# Nanobody edits against an archaeal MIP18 family-like protein

The target is a MIP18 family-like domain-containing protein from Archaea.

Target sequence: MSEASSAIHRTVARTLRKRKDPHGKSITDPAVLKGVEIDDAGIVELWIRPSNPHCPCCLDDLIDLRGVLKKQRGILACHIEVVGIPQSDRWTAAVNE

Starting nanobody (VHH), numbered sequentially along the chain: QVQLQESGGGLVQPGGSLRLSCAASGFTFSDSLMSWVRQAPGEGREWVSYIFRGSSSTYYADSVKGRFTIARDNVKNTLYLLMDSLKSDDTAVYYCARRVSKGPTSYITITKYVWGQGTQVTVSS

Computed backbone of the complex, before any changes:
Amino acid sequence: MSEASSAIHRTVARTLRKRKDPHGKSITDPAVLKGVEIDDAGIVELWIRPSNPHCPCCLDDLIDLRGVLKKQRGILACHIEVVGIPQSDRWTAAVNE
Amino acid sequence: QVQLQESGGGLVQPGGSLRLSCAASGFTFSDSLMSWVRQAPGEGREWVSYIFRGSSSTYYADSVKGRFTIARDNVKNTLYLLMDSLKSDDTAVYYCARRVSKGPTSYITITKYVWGQGTQVTVSS
């Protein structure tokens, strides 16, 4: 693991560990967080199953999470793939613009 | 088996335009995050742009925003970089790069890129 990817790894892990969704569920819950990929360039991908697929607040929260991650030192871009719910493609498009 | 072959580089005057192409084979192109990276003489590699798989999600370095456009043709398995309003600072070898993904896991996974050979772009009066 390179020094750059190690720093990005720590930043992403710290950000996710602190975070709860609008219903109080931890973002790091395995039912919610399905995966994270990073690289030395600072491109971050997450796979997330929203805890409530019928709540607009969960969509807004994912938009906010992407924004928070994009602002971190060393992170160049962030993509969140929404998975495991009806209309996941539409959620993914909305979250990533 | 994975191959990335860049083309379209050359010598151009400031203010000119070029279109770079990257022909890809040996992997499922439509499922891959693809990017353009450049390296000027004596400089480190600079990430110019990326495009996510089937989404329109893209990123551009501040130095090229509004001048460069990344595009993909998933039928022809080809990545493009449309470069307008070229400046001398854009002189570099431009590489096509494919992000190798192992798919989602419950861990934070570090991924790597496979690179092409590069195509030279020279902006000079």

Every structure and every statement about binding here comes from computation rather than experiment.

Mutant 1. For F to I at position 52, S to G at position 101 and I to Y at position 108, predicted binding to the target is about steady. In the binder's CDR2, F52 lies against target I43, E45 and H79, whereas isoleucine keeps only H79. In CDR3, glycine gives up the serine's hydrogen bond to target E37. Binder I108 rests on target helix residues H9, V12 and A13 and strand residues V36 and I38; tyrosine loses V12 and I38 but adds a backbone hydrogen bond with V36. The edits may each be tolerated, or their effects may cancel. The starting design remains the reference, the design on which the next edits are made.

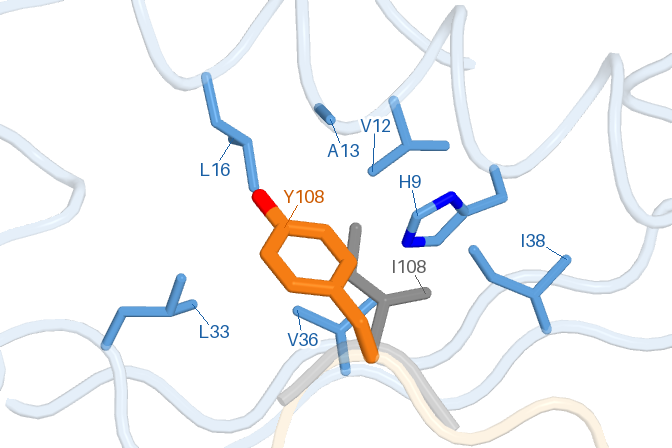
I to Y at position 108, with the old side chain gray, the new one orange, and target residues including H9, V12, A13, V36 and I38 blue. Each close-up shows one of several predicted models, with close polar atoms joined by dashes; the description keeps to bonds found in a majority of the models.

Mutant 2. In the variant with R to S at position 53, S to R at position 101 and I to W at position 108, the binder's predicted hold on the target is weaker. Binder R53 forms a salt bridge with target E45, while serine finds no lasting partner. The new R101 pairs with target E37 and E45, and W108 covers the isoleucine's patch and reaches target L16. However, binder T105 loses its backbone hydrogen bonds with target K34 and G35. The larger side chains may displace CDR3, though that cannot be separated from the loss of R53. The reference is unchanged.

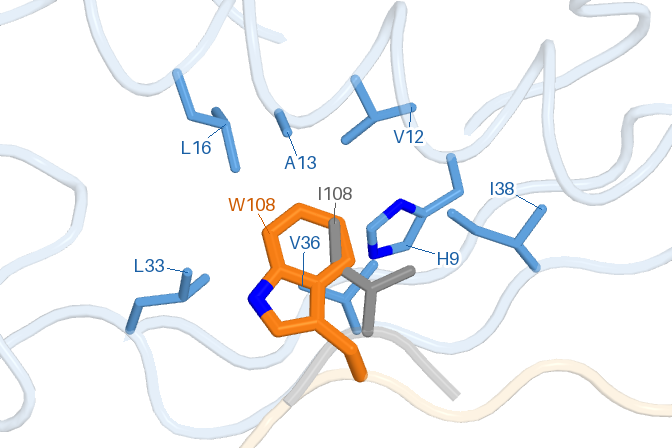
I to W at position 108, beside target H9, V12, A13, L16, V36 and I38.

Mutant 3. Given T to A at position 111, modelled binding of this binder to the target rises. Both versions of this CDR3 residue touch target E37 and pair backbone to backbone with target I38. Alanine lacks the threonine's side-chain hydrogen bond to the I38 backbone, so that bond appears dispensable. Binder R99 also settles against E37. A smaller, unbranched side chain may fit more easily along this target strand. The mutant becomes the reference.

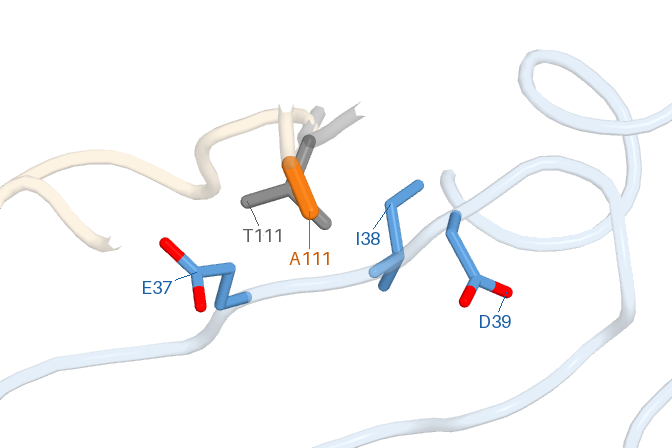
T to A at position 111, beside target E37, I38 and D39.

Mutant 4. The model says Y to L at position 59 weakens the interface with the target. In the reference, this CDR2 tyrosine spreads over target I43, L76 and A77, while leucine only grazes A77. Leucine is hydrophobic too, but it probably lacks the reach and flat face needed to cover this nonpolar patch. The reference keeps Y59.

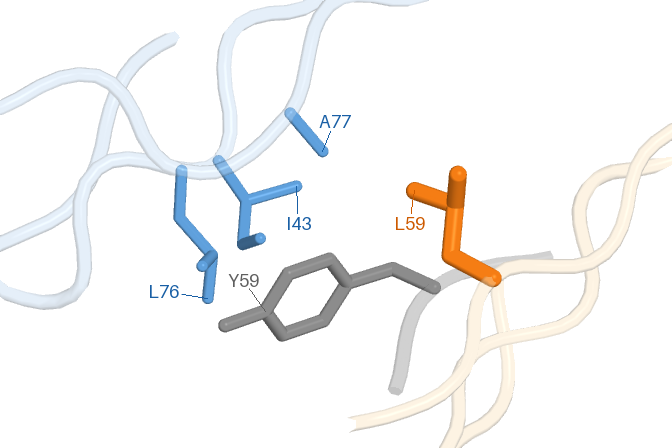
Y to L at position 59, with target I43, L76 and A77.

Mutant 5. For L to G at position 33, computed binding to the target is higher. The binder's CDR1 leucine only brushes target E45, and glycine makes no stable contact. Around it, binder R53 gains a salt bridge with target E81, R99 meets target I43, and T109 hydrogen bonds to target E37, while a few contacts lapse, including the bond from binder S57 to target H79. Removing the leucine may give neighbouring side chains room to approach the acidic surface. G33 joins A111 in the reference.

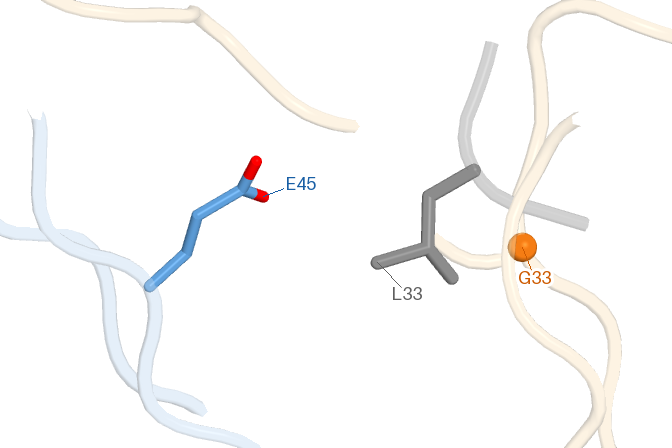
L to G at position 33, near target E45.

Mutant 6. With F to R at position 52 and Y to R at position 113, the binder's hold on the target is predicted to be much weaker. R52 keeps the phenylalanine's contact with target H79, hydrogen bonds to it, and adds salt bridges with target E45 and E81. R113 trades the tyrosine's hydrogen bond and packing at target D39 for a salt bridge with D40. Binder R53 meanwhile loses target E81, and Y59 loses target L76. The new charge pairs may not repay the cost of stripping water from them and giving up aromatic packing. Neither edit is kept.

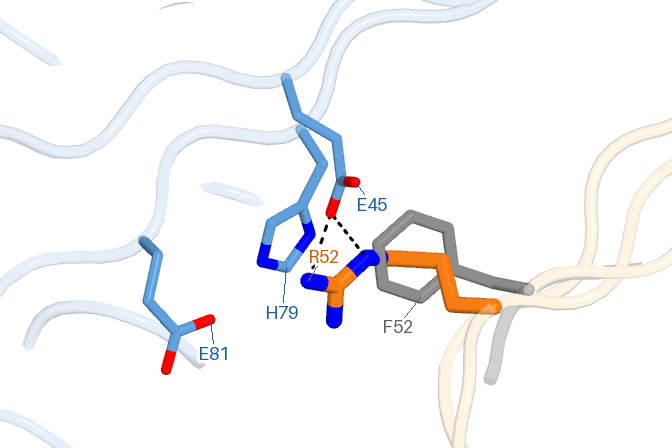
F to R at position 52, with target E45, H79 and E81.

Mutant 7. Given R to S at position 99, T to R at position 109 and A to G at position 111, predicted binding drops sharply. In the reference, binder R99 forms salt bridges with target E37, D39 and E45, while T109 and A111 pair with the backbone of the target strand carrying V36 and I38. The mutant cannot be placed reliably on the target, so its contacts are unknown. Losing the positive charge amid these acids is a plausible cause, although glycine may also loosen the paired strand. The reference stands.

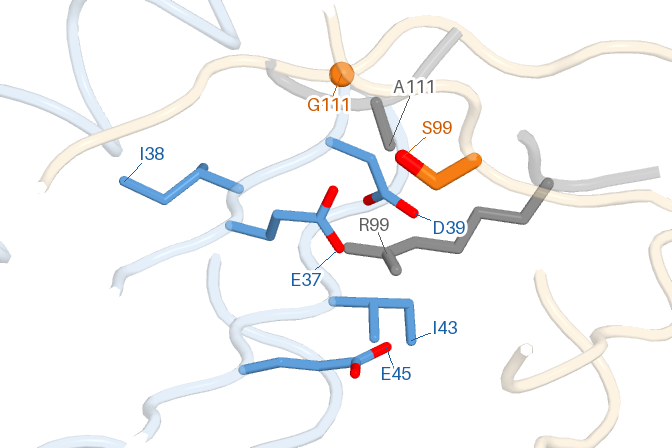
R to S at position 99 and A to G at position 111, with target E37, I38, D39, I43 and E45.

Mutant 8. The model says F to R at position 52 with R to N at position 99 greatly weakens the interface. The edits remove the ring that rests on target H79 and the arginine that joins target E37, D39 and E45. No dependable bound structure emerges. Asparagine is short and neutral, and an arginine at position 52 apparently cannot stand in for the one at 99, though the two edits' effects are not separated. Both are discarded.

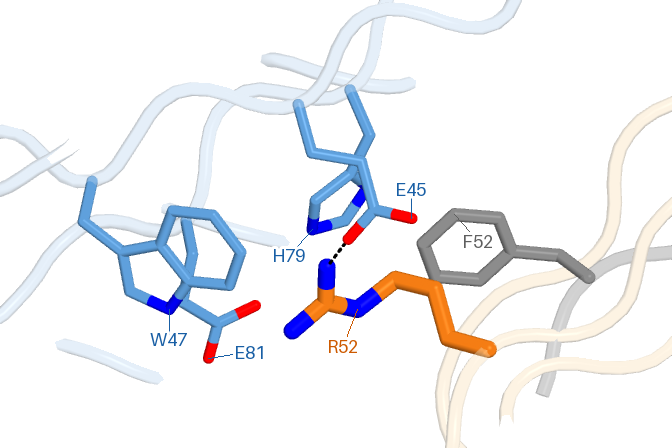
F to R at position 52, with target E45, W47, H79 and E81.

Mutant 9. For S to D at position 57 and P to L at position 104, expected binding to the target is higher. Binder S57 has no lasting contact in the reference, whereas aspartate lies against target H79 and hydrogen bonds to it, as a carboxylate readily does with histidine. L104 gives up the proline's contact with target W47. Binder R53 now touches that tryptophan and pairs with target E37 in place of E81. The aspartate offers the more direct explanation, but neither edit is tested alone. Both enter the reference.

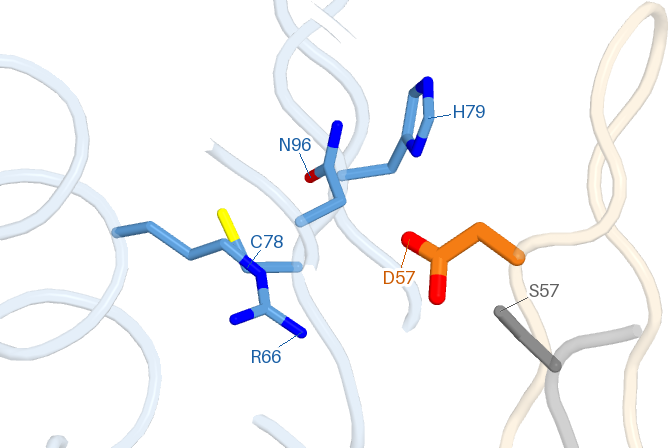
S to D at position 57, with target R66, C78, H79 and N96.

Mutant 10. In the variant with Y to F at position 107, I to H at position 108 and T to W at position 109, the binder's modelled hold is far weaker. F107 stays on target L33 but loses the tyrosine's packing and backbone bond at target V36. H108 hydrogen bonds to target H9 and leaves A13, V36 and I38, which the isoleucine covers. W109 preserves the backbone pairing with target V36 and I38. Uncovering the hydrophobic patch between helix and strand probably contributes, though any of the edits could share the blame. The reference is retained.

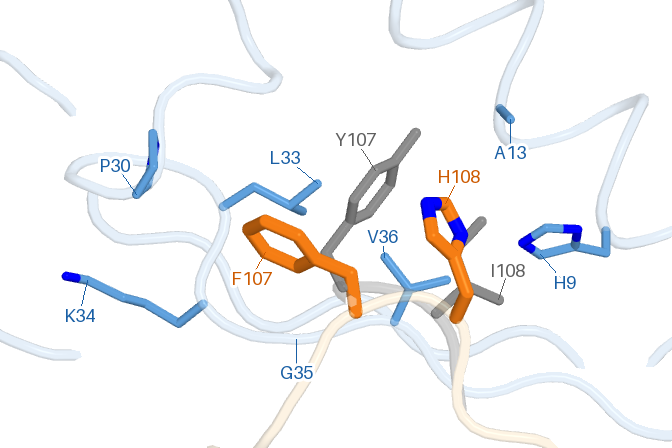
Y to F at position 107 and I to H at position 108, near target H9, A13, L33, K34 and V36.

Mutant 11. Given Y to F at position 50, R to N at position 99 and I to N at position 108, computed binding drops steeply. In the reference, binder Y50 touches target I43, R99 engages the target's acidic cluster, and I108 covers its hydrophobic patch. The mutant's placement is too uncertain to read contacts from. On chemical grounds, asparagine supplies neither the charge of R99 nor the nonpolar bulk of I108, and the effect of losing the Y50 hydroxyl is unknown. None of the edits carries forward.

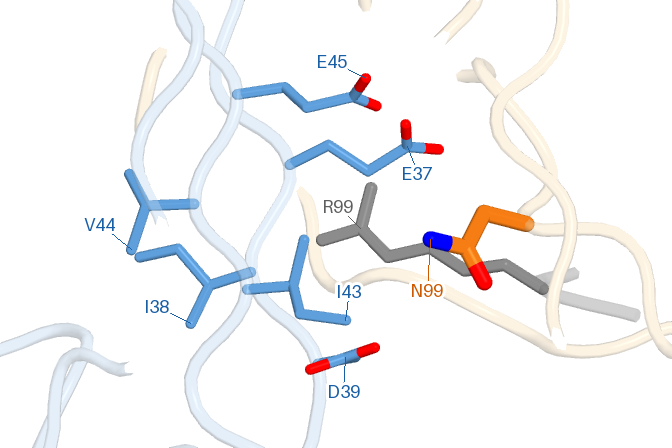
R to N at position 99, among target E37, D39, I43 and E45.

Mutant 12. The model says that combining F to V at position 29, L to P at position 104 and A to N at position 111 strengthens the interface. Binder positions 29 and 104 make no persistent target contact before or after, and the proline restores the starting residue. N111, like alanine, touches target E37 and pairs with the backbone of I38. Binder R99 loses its salt bridge with E37. These contacts do not explain the gain. All three edits pass into the reference.

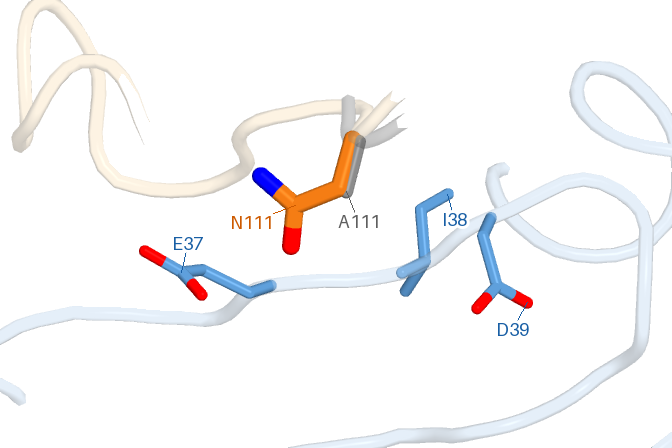
A to N at position 111, beside target E37, I38 and D39.

Mutant 13. For Y to K at position 59, predicted binding to the target is much lower. The tyrosine covers target L76 and A77, but lysine keeps only A77. New backbone hydrogen bonds from binder G103 and T105 to target E37 and G35 do not compensate. Together with the leucine result, this suggests that the patch prefers a broad aromatic ring and is especially ill suited to a flexible, charged side chain. Y59 stays.

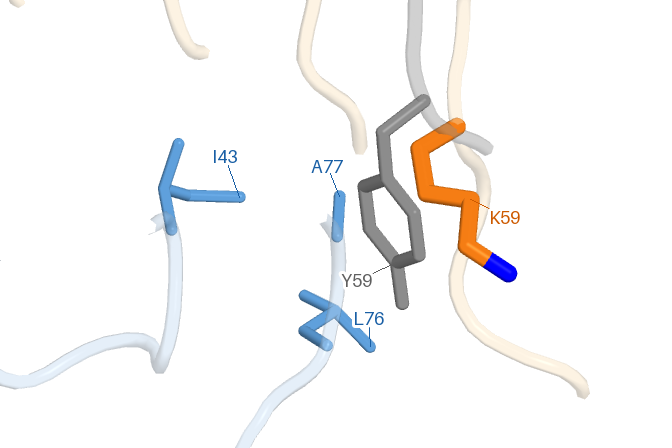
Y to K at position 59, with target I43, L76 and A77.

Mutant 14. In the variant with N to I at position 111, the binder's expected hold on the target is weaker. Isoleucine makes the same contacts with target E37 and I38 as asparagine. Elsewhere, CDR3 gains polar contacts with E37, but binder W47, F52 and R53 lose their packing against target L76, E45 and W47, respectively. Isoleucine and threonine both branch at the beta carbon, and each fares worse than an unbranched residue here, so branching may shift how the binder sits. The reference keeps N111.

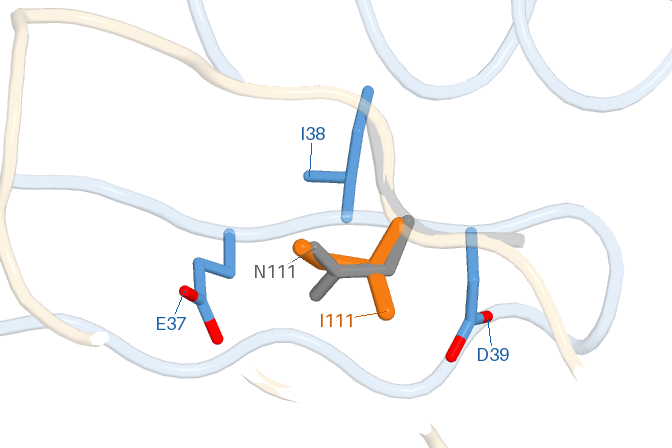
N to I at position 111, beside target E37, I38 and D39.

Mutant 15. Given Y to M at position 50, T to S at position 109 and Y to A at position 113, modelled binding falls a long way. In the reference, binder Y50 lies on target I43, T109 pairs with the backbone of target V36 and I38, and Y113 both touches and hydrogen bonds to target D39. The prediction yields no trustworthy complex for the mutant. Serine could in principle keep the backbone pairing, so the lost tyrosines seem the likelier cause, but no edit is isolated. The reference is unchanged.

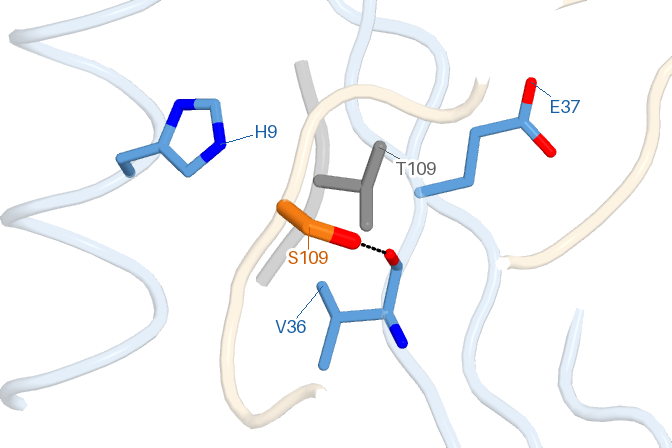
T to S at position 109, near target H9, V36 and E37.

Mutant 16. The model says D to E at position 57 weakens the interface with the target. Glutamate keeps the hydrogen bond and packing at target H79 and reaches target R66 for a salt bridge, but it loses the aspartate's contact with target N96. Since the charge is the same, the shorter side chain probably fits better or gives up less freedom on binding. D57 is retained.

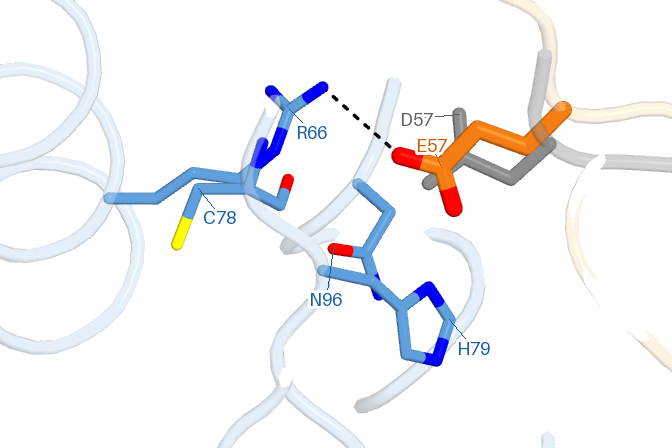
D to E at position 57, with target R66, C78, H79 and N96.

Mutant 17. For F to T at position 52, computed binding to the target is far lower. In the reference, the ring spans target I43, E45, A77, C78 and H79, while threonine reaches only H79. Binder D57 also loses its hydrogen bond to H79, and Y59 slips off target L76. Isoleucine is tolerated here alongside other edits in mutant 1, so hydrophobic bulk may matter more than aromaticity itself. The reference keeps F52.

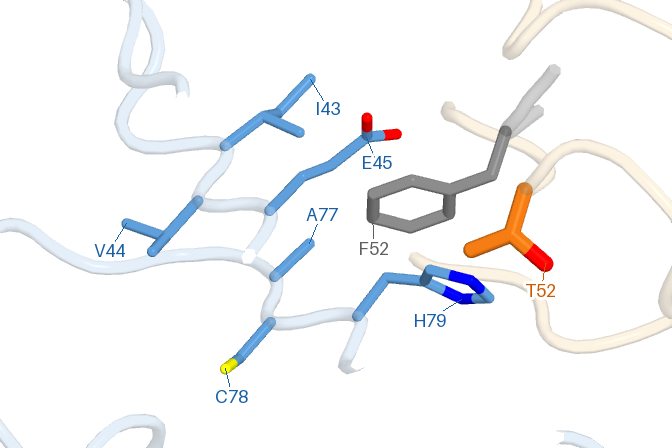
F to T at position 52, with target I43, E45, A77, C78 and H79.

The best design overall is mutant 12. It differs from the start by F to V at position 29, L to G at position 33, S to D at position 57 and T to N at position 111. It is predicted to bind far better than the starting design, and its interface is modelled with confidence.

Final sequence: QVQLQESGGGLVQPGGSLRLSCAASGFTVSDSGMSWVRQAPGEGREWVSYIFRGSSDTYYADSVKGRFTIARDNVKNTLYLLMDSLKSDDTAVYYCARRVSKGPTSYITINKYVWGQGTQVTVSS

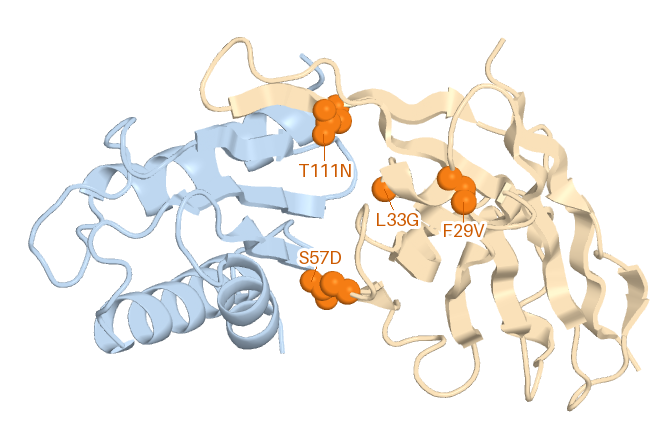
The whole final complex, with the target pale blue, the binder pale orange, and side chains that differ from the start as orange spheres.

The predictions favor a binder whose CDR3 pairs its backbone with target V36 and I38 through positions 109 and 111. Alanine or asparagine suits position 111, where beta-branched residues fare worse. A hydrophobic residue such as isoleucine at 108 covers the patch between the target's helix and strand. Arginines at binder positions 53 and 99 meet the acidic cluster of target E37, D39 and E45, with Y113 also engaging D39. Support for those choices at 53, 99, 108 and 113 comes from contacts and combined edits only.

In CDR2, single edits favor phenylalanine at 52 and tyrosine at 59, over target I43 and the stretch from L76 to H79, and aspartate rather than glutamate at 57. In CDR1, glycine is preferred to leucine at 33. The predictions argue against removing R99, placing small polar or charged residues on the nonpolar patches, and trading a close fit for extra salt bridges.